A helical tyrosine, surrounded by nanobody side chains in the starting model, was the most distinctive residue of this site on a response regulator from Pedobacter. All structures and binding effects described here were computed predictions, not experimental measurements.

Target sequence: MDLHLENMHQVILIDDDPTHHYLAEALIKHHKVLEDYRSYIDPKAALIDLVDAYYTTGQLPDIILLDLNMPGVSGWEFLEMFENLRALINKDIKVFIVTSSIDPNDKAKSQFYSAVKGFYSKPLSSEILKAVASSSSEK

Starting nanobody (VHH): QVQLQESGGGLVQAGGSLRLSCAASGSISSNNIMTWYRQAPGKQREWVATMFSNGFTLYASSVEGRFTLSRDNAKNTVYLQMNSLKPEDTAVYYCNLGFDRREYWGQGTQVTVSS

Computed backbone of the complex, before any changes:
């Protein structure tokens, strides 16, 4: 299917594992489903860039791929602050959780965050990326 | 309906300290974000620091370790404590309050750091 030609998106990945960033970058480039990929090992750095971009350049992502289990600022803490910031943003920025957690309580908890549009298990795959791209084209 | 009043700016020697205040009045959601920006003459506006509604704070790398945000919820006031000031911190500092897809800006307060 020729989905990569129809679903060009600006994406950031927030995950403290550098190996997952390497995998994600390779998959994104190979499938050309998500364009303008950017990665953050530190969710605090991602928040800083989002706040700065909102008030200066206006260049905000379409998609955030978010891990839950990160030291310092967790994926849950990121979501709280992002939901707070999202209340100012007119762009529809969608969050997709990609995590190693198998705890059903984590999936249930994620549904309390309106920005969260999907919950997927690591590792990233072509199937997940295509699902994310397809879901991001929906209003 | 929402009004912001910055205060606390002034002239200070390098290495000195100032405390800026941003007092907010009007009908304000508890899910607000308070942000400080600064703009030096002829330069683009620069983000300085943000306080989220849950109390988490973020700082630009140029000020981290030197500037500290705090909040007095009873007074609807956010403070920016600025220590170890440098000449490059010279700017008009603006307070921004955001909630419910709206932003409110103060008129700014001048900070001048002399060498």
């Amino acid at each position: 299917m020729d989905l990569h030609l129809e679903n060009m998106h600006q994406v950031i990945l927030i995950d403290d594992d550098p190996t997952h960033h390497y995998l994600a970058e390779a998959l994104i480039k190979h499938h050309k489903v998500l364009e303008d990929y950017r990665s953050y090992i530190d969710p605090k750095a991602a928040l800083i860039d989002l706040v700065d971009a909102y008030y200066t350049t206006g260049q905000l992502p379409d998609i955030i791929l978010l891990d839950l289990n990160m030291p310092g600022v967790s994926g849950w803490e990121f979501l709280e602050m992002f939901e707070n910031l999202r209340a100012l943003i007119n762009k529809d920025i969608k969050v997709f959780i990609v995590t190693s957690s198998i705890d059903p309580n984590d999936k249930a908890k994620s549904q309390f965050y309106s920005a969260v549009k999907g919950f997927y298990s690591k590792p990233l795959s072509s199937e997940i990326l295509k699902a994310v791209a397809s879901s991001s084209s929906e209003k | 309906q929402v009004q912001l009043q910055e205060s606390g700016g002034g002239l200070v020697q390098a290495g000195g300290s100032l405390r800026l205040s941003c007092a907010a009045s009007g009908s304000i959601s508890s899910n607000n974000i308070m942000t400080w920006y600064r703009q030096a003459p002829g330069k683009q506006r620069e983000w300085v620091a943000t306080m989220f509604s849950n109390g988490f704070t973020l700082y630009a790398s140029s000020v981290e370790g030197r500037f500290t945000l705090s909040r007095d919820n009873a007074k609807n006031t956010v403070y920016l404590q600025m220590n170890s000031l440098k000449p490059e911190d010279t700017a008009v500092y603006y307070c921004n309050l955001g909630f419910d897809r709206r932003e409110y800006w103060g008129q700014g307060t001048q900070v001048t750091v002399s060498s």

Numbering was sequential along each chain. The tyrosine, target Tyr55, met binder framework residues Tyr37, Arg45 and Trp105, and Asn96 of CDR3. Nearby, target Leu47, Ile48, Val51, Met81, Leu85 and Leu88 offered a nonpolar helical surface. Each round introduced mutations into the template, the best binder up to that point.

## Round 1

Lysine in place of Phe56 (CDR2), with serine in place of Glu103 (CDR3), was predicted to be strongly deleterious. Phe56 had rested against target Met81, and Glu103 had hydrogen-bonded to target Tyr54. Either loss could have mattered, but the variant could not be placed reliably.

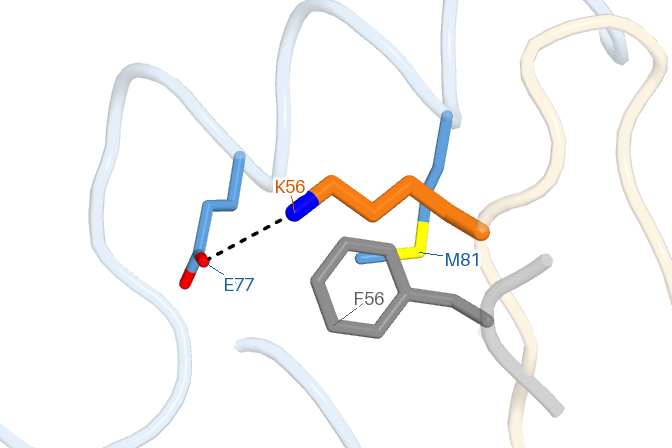
Lysine (orange) in place of binder Phe56 (gray), with target Glu77 and Met81 in blue. The close-ups each come from a single predicted structure, whose polar contacts are dashed; some don't hold up in repeat predictions, and the text doesn't count them.

## Round 2

Lysine in place of Leu58 (CDR2) and aspartate in place of Gly98 (CDR3) were predicted to be strongly deleterious. No dependable complex emerged. Leu58 had lain against target Lys44, Leu47 and Ile48, and Gly98 had grazed target Leu88, so both new charges probably faced largely nonpolar surroundings.

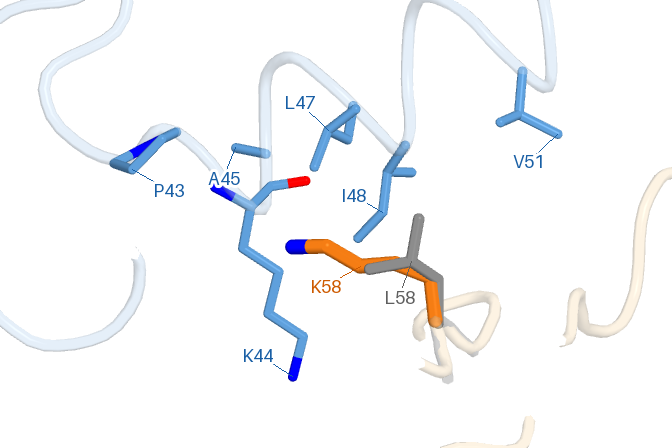
Lysine in place of Leu58, overlaid on the earlier pose near target Lys44, Leu47 and Ile48.

## Round 3

CDR1 received valine in place of Asn31 and glycine in place of Asn32, and CDR3 leucine in place of Arg101 and proline in place of Glu103. The set was predicted to be beneficial and became the template.

Leu101 exchanged hydrogen bonds to target Ala87, Ile89 and Asn90 for packing against Leu88 and Ile89. Pro103 gave up a hydrogen bond to target Tyr54 but lay against both Tyr54 and Tyr55. Val31 lost a backbone bond to target Asn84, and position 32 remained peripheral. Binder Ile33 moved toward the two tyrosines, and Thr35 gained a hydrogen bond to target Tyr55 as Arg45 lost its own. Added nonpolar contact may explain the gain, though no mutation was isolated.

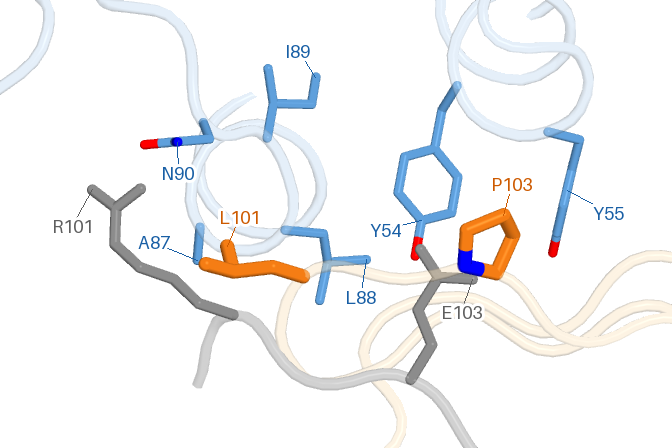
Leucine in place of Arg101 and proline in place of Glu103, with target Tyr54, Tyr55, Leu88 and Ile89.

## Round 4

For lysine in place of Phe56 and proline in place of Leu101, the prediction was strongly deleterious. Phe56 had spanned target Glu77, Glu80 and Met81, whereas lysine kept only Met81 and formed no salt bridge with either glutamate. Pro101 lost target Leu88 and Ile89, and neighboring binder Arg102 lost its backbone bond to target Tyr54.

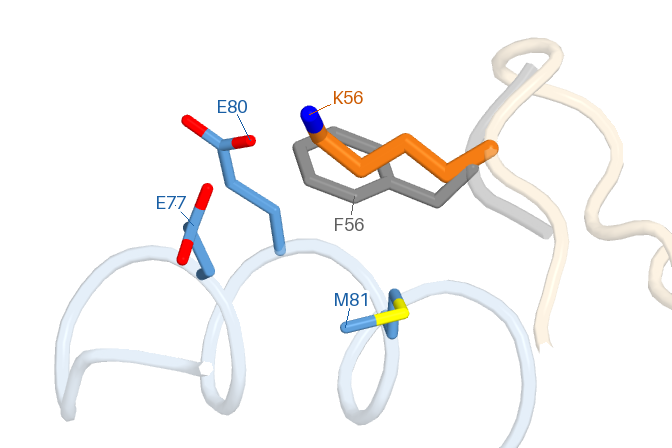
Lysine in place of Phe56, with target Glu77, Glu80 and Met81.

## Round 5

Phenylalanine in place of Ile33 (CDR1), alongside tryptophan in place of Leu101, was predicted to be markedly deleterious. Phe33 added target Val51 and Leu85 to the Tyr54, Tyr55 and Leu88 that isoleucine had reached, but Trp101 made only glancing contacts. Weaker packing at 101 or crowding at 33 may have outweighed the wider reach.

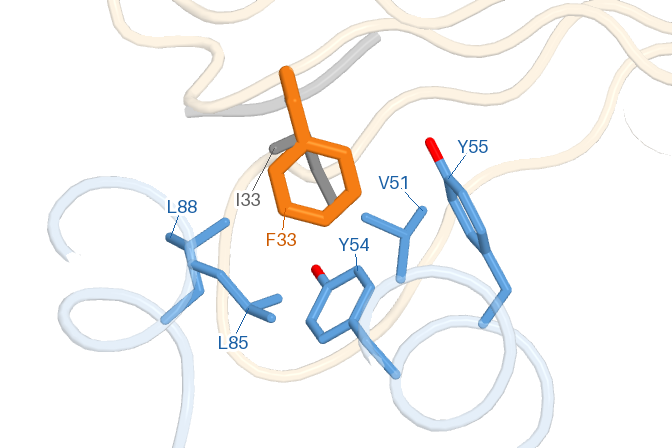
Phenylalanine in place of Ile33, with target Val51, Tyr54, Tyr55, Leu85 and Leu88.

## Round 6

This round combined asparagine in place of Gly32, leucine in place of Ile33, alanine in place of Gly98 and arginine in place of Leu101. It was predicted to be neutral and was not carried forward. Leu33 kept isoleucine's partners, Asn32 and Ala98 settled against target Leu88, and Arg101 hydrogen-bonded to target Ile89 and Asn90. Contacts lost elsewhere with target Lys44 and Met81 may have offset the gains.

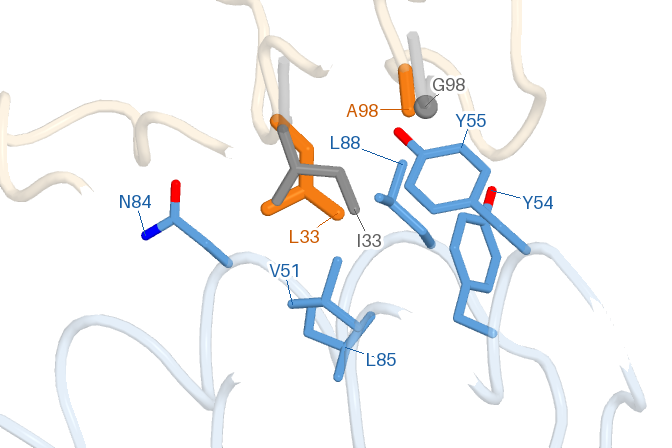
Leucine in place of Ile33 and alanine in place of Gly98, with target Tyr54, Tyr55 and Leu88.

## Round 7

Asparagine in place of both Phe56 and Leu58, arginine in place of Gly98 and isoleucine in place of Arg102 were together predicted to be strongly deleterious. The variant's placement was uncertain. Small polar amides would plausibly cover target Leu47 and Met81 poorly, although the CDR3 mutations may also have contributed.

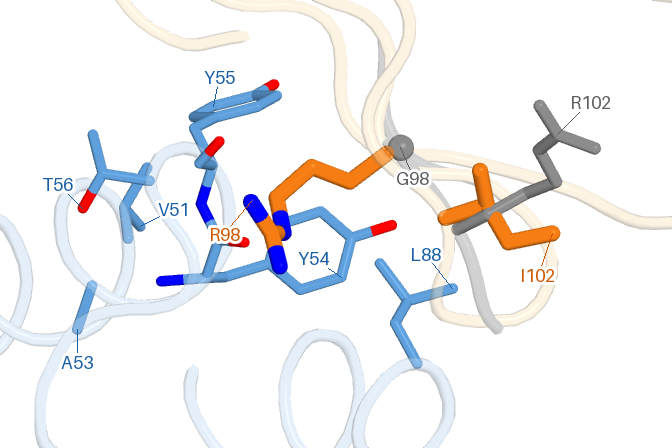
Arginine in place of Gly98 and isoleucine in place of Arg102, overlaid on the earlier pose near target Tyr54, Tyr55 and Leu88.

## Round 8

A deleterious effect was predicted for serine in place of Leu58 with lysine in place of Leu101. Serine, small and polar, lost leucine's close contact with target Leu47 and Met81. Lys101 retained target Leu88 and hydrogen-bonded to the Ala87 backbone, which suggested position 58 as the likelier cause.

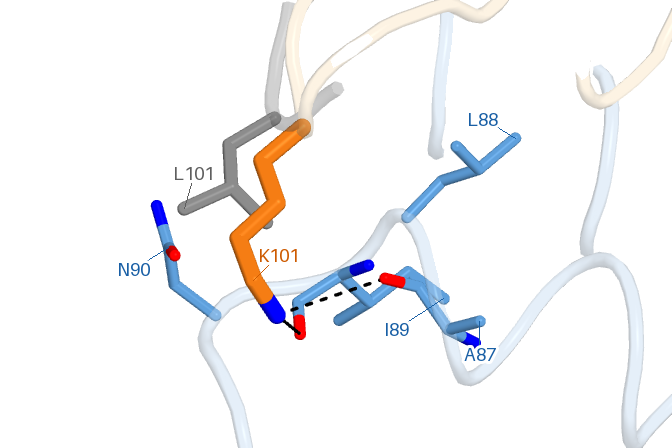
Lysine in place of Leu101, with target Ala87, Leu88, Ile89 and Asn90.

## Round 9

Glycine in place of Asn54 (CDR2) and arginine in place of Leu101 were predicted to be neutral, leaving the template unchanged. Gly54 lost a hydrogen bond to the backbone of target Glu80, and Arg101 only brushed target Leu88 and Ile89. Neither that bond nor leucine's packing therefore appeared essential.

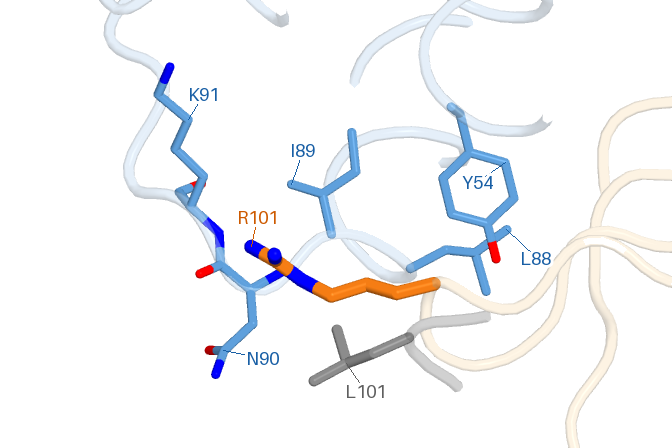
Arginine in place of Leu101, with the old binder overlaid on the new pose near target Leu88, Ile89 and Asn90.

## Round 10

Isoleucine in place of Leu58 and glutamine in place of Gly98 were predicted to be beneficial, and both entered the template. Whereas leucine had met target Leu47 and Met81, Ile58 lay along Lys44, Leu47, Ile48 and Val51 in a shifted pose. Binder Arg45 regained target Tyr55, while Ile33 left the tyrosines for target Leu85. Gln98 only skimmed target Asn84 and Ala87, so isoleucine's fit to the aliphatic patch was the more apparent explanation, though it was not tested alone.

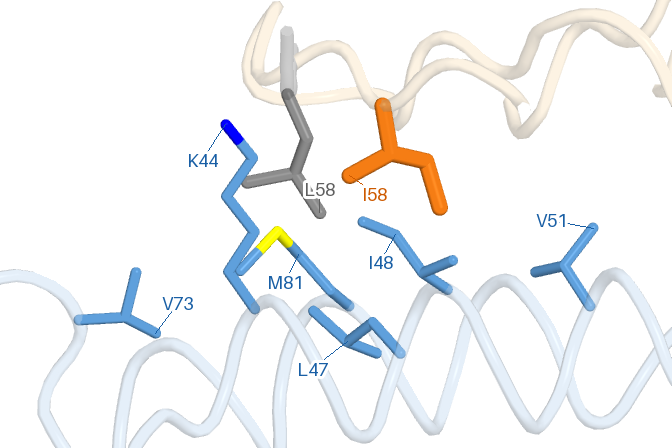
Isoleucine in place of Leu58, with target Lys44, Leu47, Ile48 and Val51.

## Round 11

CDR2 received isoleucine in place of Phe52, threonine in place of Ser53, and tyrosine in place of both Asn54 and Thr57. The predicted effect was strongly deleterious, with no reliable complex. Phe52 had bridged target Leu47, Met81 and Asn84, and Ser53 had hydrogen-bonded to that asparagine. Reshaping this segment probably disturbed both packing and polar contact.

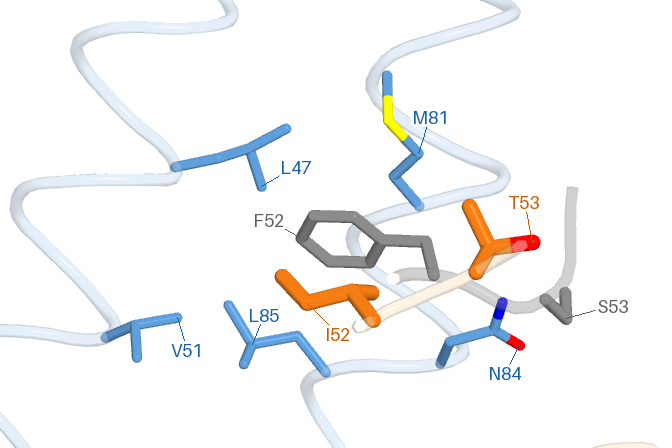
Isoleucine in place of Phe52 and threonine in place of Ser53, with target Leu47, Met81 and Asn84.

## Round 12

Valine in place of Ile58, with alanine in place of Tyr59 (CDR2), was predicted to be highly deleterious. Valine, one carbon shorter, kept only target Ile48, and binder Arg45 and Trp105 lost their packing against target Tyr55. Position 59 made little contact before or after, so any effect there was presumably indirect.

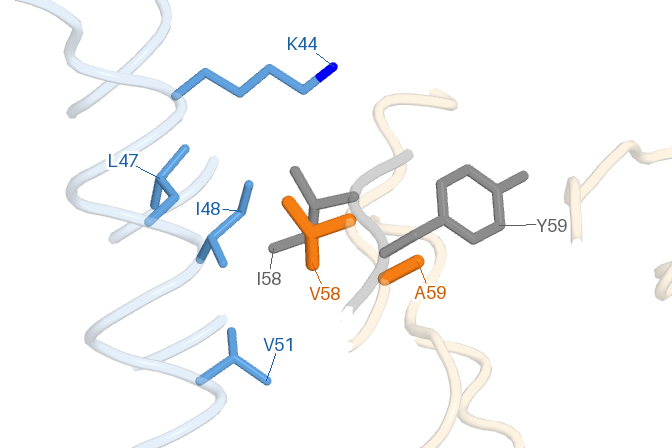
Valine in place of Ile58 and alanine in place of Tyr59, with target Lys44, Leu47, Ile48 and Val51.

## Round 13

With tyrosine in place of Phe52 and serine in place of Asn96, the prediction was strongly deleterious. The binder's position could not be established. The added hydroxyl may have been hard to bury near target Leu47 and Met81, and serine may have been too short to keep the hydrogen bond to target Tyr55.

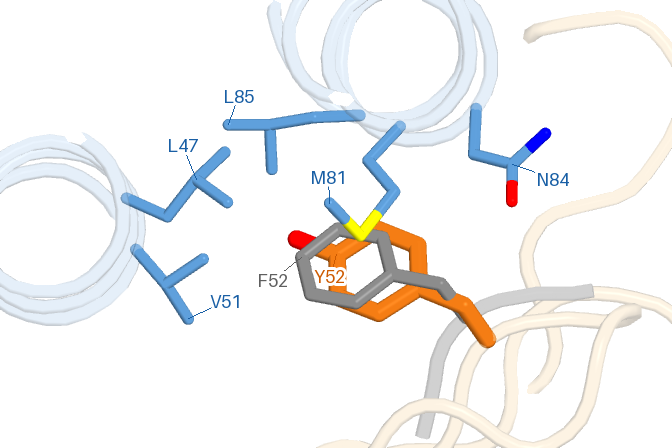
Tyrosine in place of Phe52, overlaid on the earlier pose near target Leu47, Met81 and Asn84.

## Round 14

Serine in place of Thr57 and valine in place of Pro103 were predicted to be strongly deleterious. Local contacts did not explain this: Thr57 had been marginal, and Val103 still met target Leu88. Elsewhere, binder Phe52 lost target Leu47 and Asn84, and Ile33 lost target Leu88, perhaps reflecting altered loop shapes.

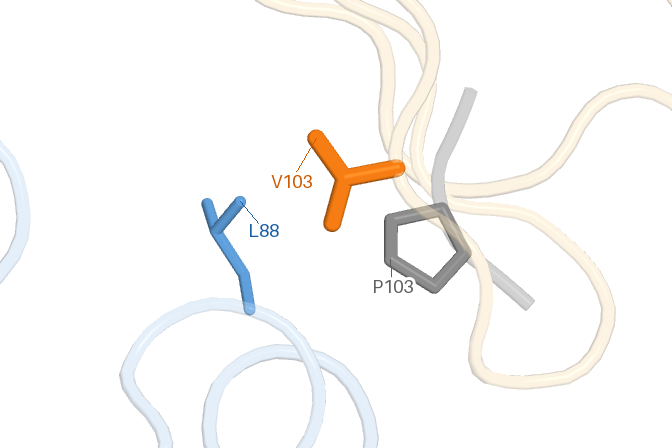
Valine in place of Pro103, with target Leu88.

## Round 15

Valine in place of both Phe52 and Tyr59 was predicted to be severely deleterious. No trustworthy pose was obtained. Because Tyr59 had only grazed target Ile48, a plausible cause was removal of the Phe52 ring from between target Leu47 and Met81.

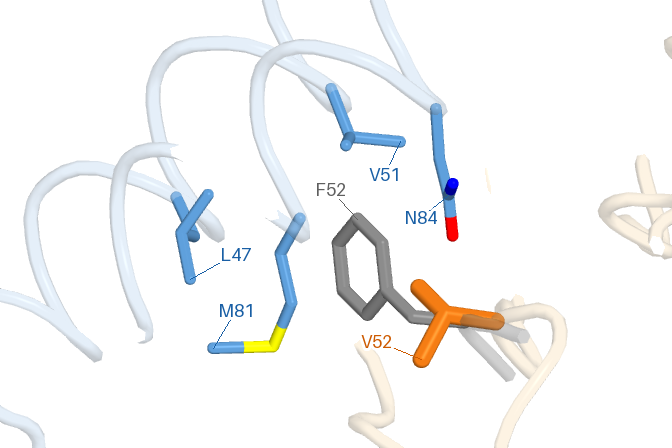
Valine in place of Phe52, overlaid on the earlier pose near target Leu47, Met81 and Asn84.

## Round 16

Arginine in place of Ile33, leucine in place of both Phe52 and Tyr59, and lysine in place of Asn96 gave a strongly deleterious prediction. The complex was too uncertain to interpret. Besides removing the Phe52 ring, the set put long, charged side chains at positions that had faced target Leu85, Leu88 and Tyr55, where burial would probably be costly.

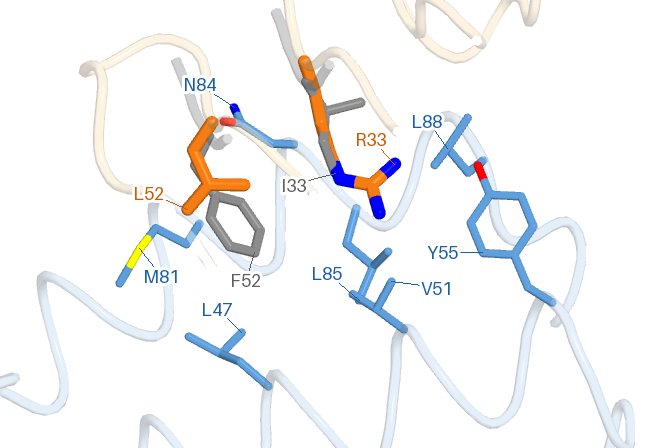
Arginine in place of Ile33 and leucine in place of Phe52, overlaid on the earlier pose near target Leu47, Met81, Leu85 and Leu88.

## Round 17

Phenylalanine in place of Ile33, paired with valine in place of Asn96, was predicted to be strongly deleterious. Phe33 again reached more target residues, while Val96 touched target Tyr55 without hydrogen-bonding to it. The pose moved, separating binder Arg45 from target Tyr55 and binder Trp47 from target Val51. The larger ring may have displaced the framework, or the missing bond may have loosened it.

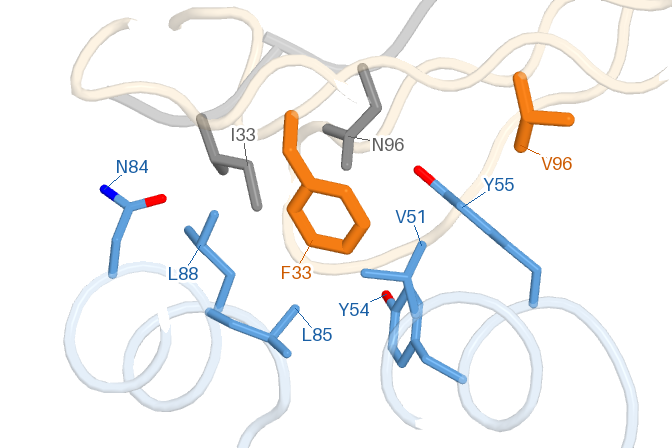
Phenylalanine in place of Ile33 and valine in place of Asn96, with target Val51, Tyr54, Tyr55 and Leu88.

## Round 18

Valine in place of Phe56 and histidine in place of Asn96 were predicted to be neutral and were not retained. Val56 kept target Met81 but lost Lys44 and Val73. His96 preserved the hydrogen bond to target Tyr55 and added packing against it and Leu88, possibly compensating.

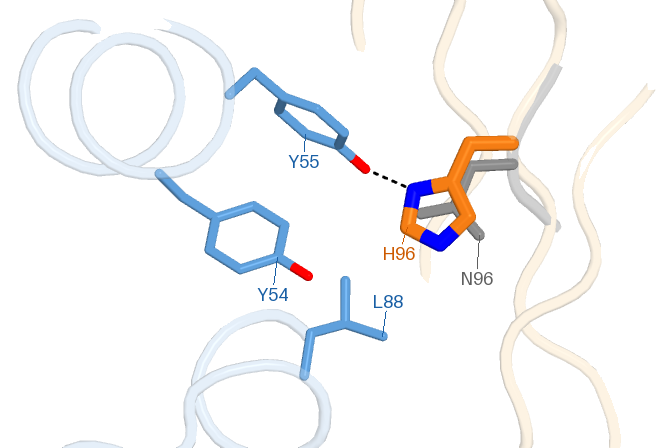
Histidine in place of Asn96, with target Tyr54, Tyr55 and Leu88.

## Final design and target preferences

The best design, predicted to be far better than the start, was the round 10 template. It carried Val31, Gly32, Leu101 and Pro103 from round 3, plus Ile58 and Gln98, and its interface was modelled with confidence.

Final sequence: QVQLQESGGGLVQAGGSLRLSCAASGSISSVGIMTWYRQAPGKQREWVATMFSNGFTIYASSVEGRFTLSRDNAKNTVYLQMNSLKPEDTAVYYCNLQFDLRPYWGQGTQVTVSS

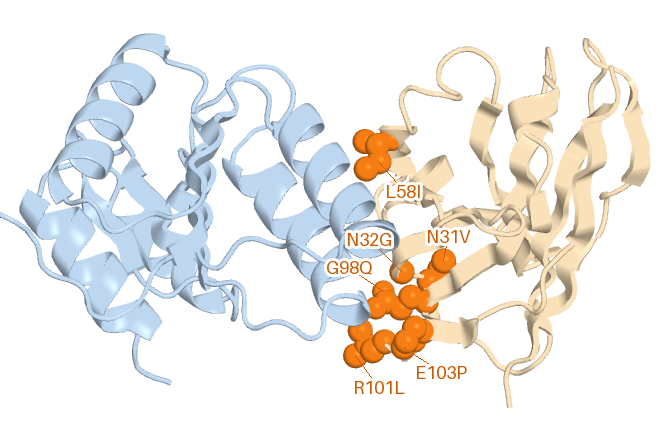
The final complex, with the target pale blue, the binder pale orange and side chains that differ from the start as orange spheres.

The predictions favored a closely fitted nonpolar CDR2 over target Leu47, Ile48, Val51 and Met81: phenylalanine at 52, isoleucine at 58 and a hydrophobic residue at 56, with Ser53 hydrogen-bonding to target Asn84. Around target Tyr55, they favored a hydrogen-bonding asparagine or histidine at 96, amid the unchanged binder Thr35, Tyr37, Arg45, Trp47 and Trp105. Near target Leu88, they favored isoleucine or leucine at 33 and proline at 103, while 101 accepted leucine or arginine.

Disfavored variants included those that replaced Phe52, put polar or charged residues at 56 or 58, shortened 58, enlarged 33, or put serine, lysine or valine at 96. Because mutations always came in groups, each of these preferences remained an inference.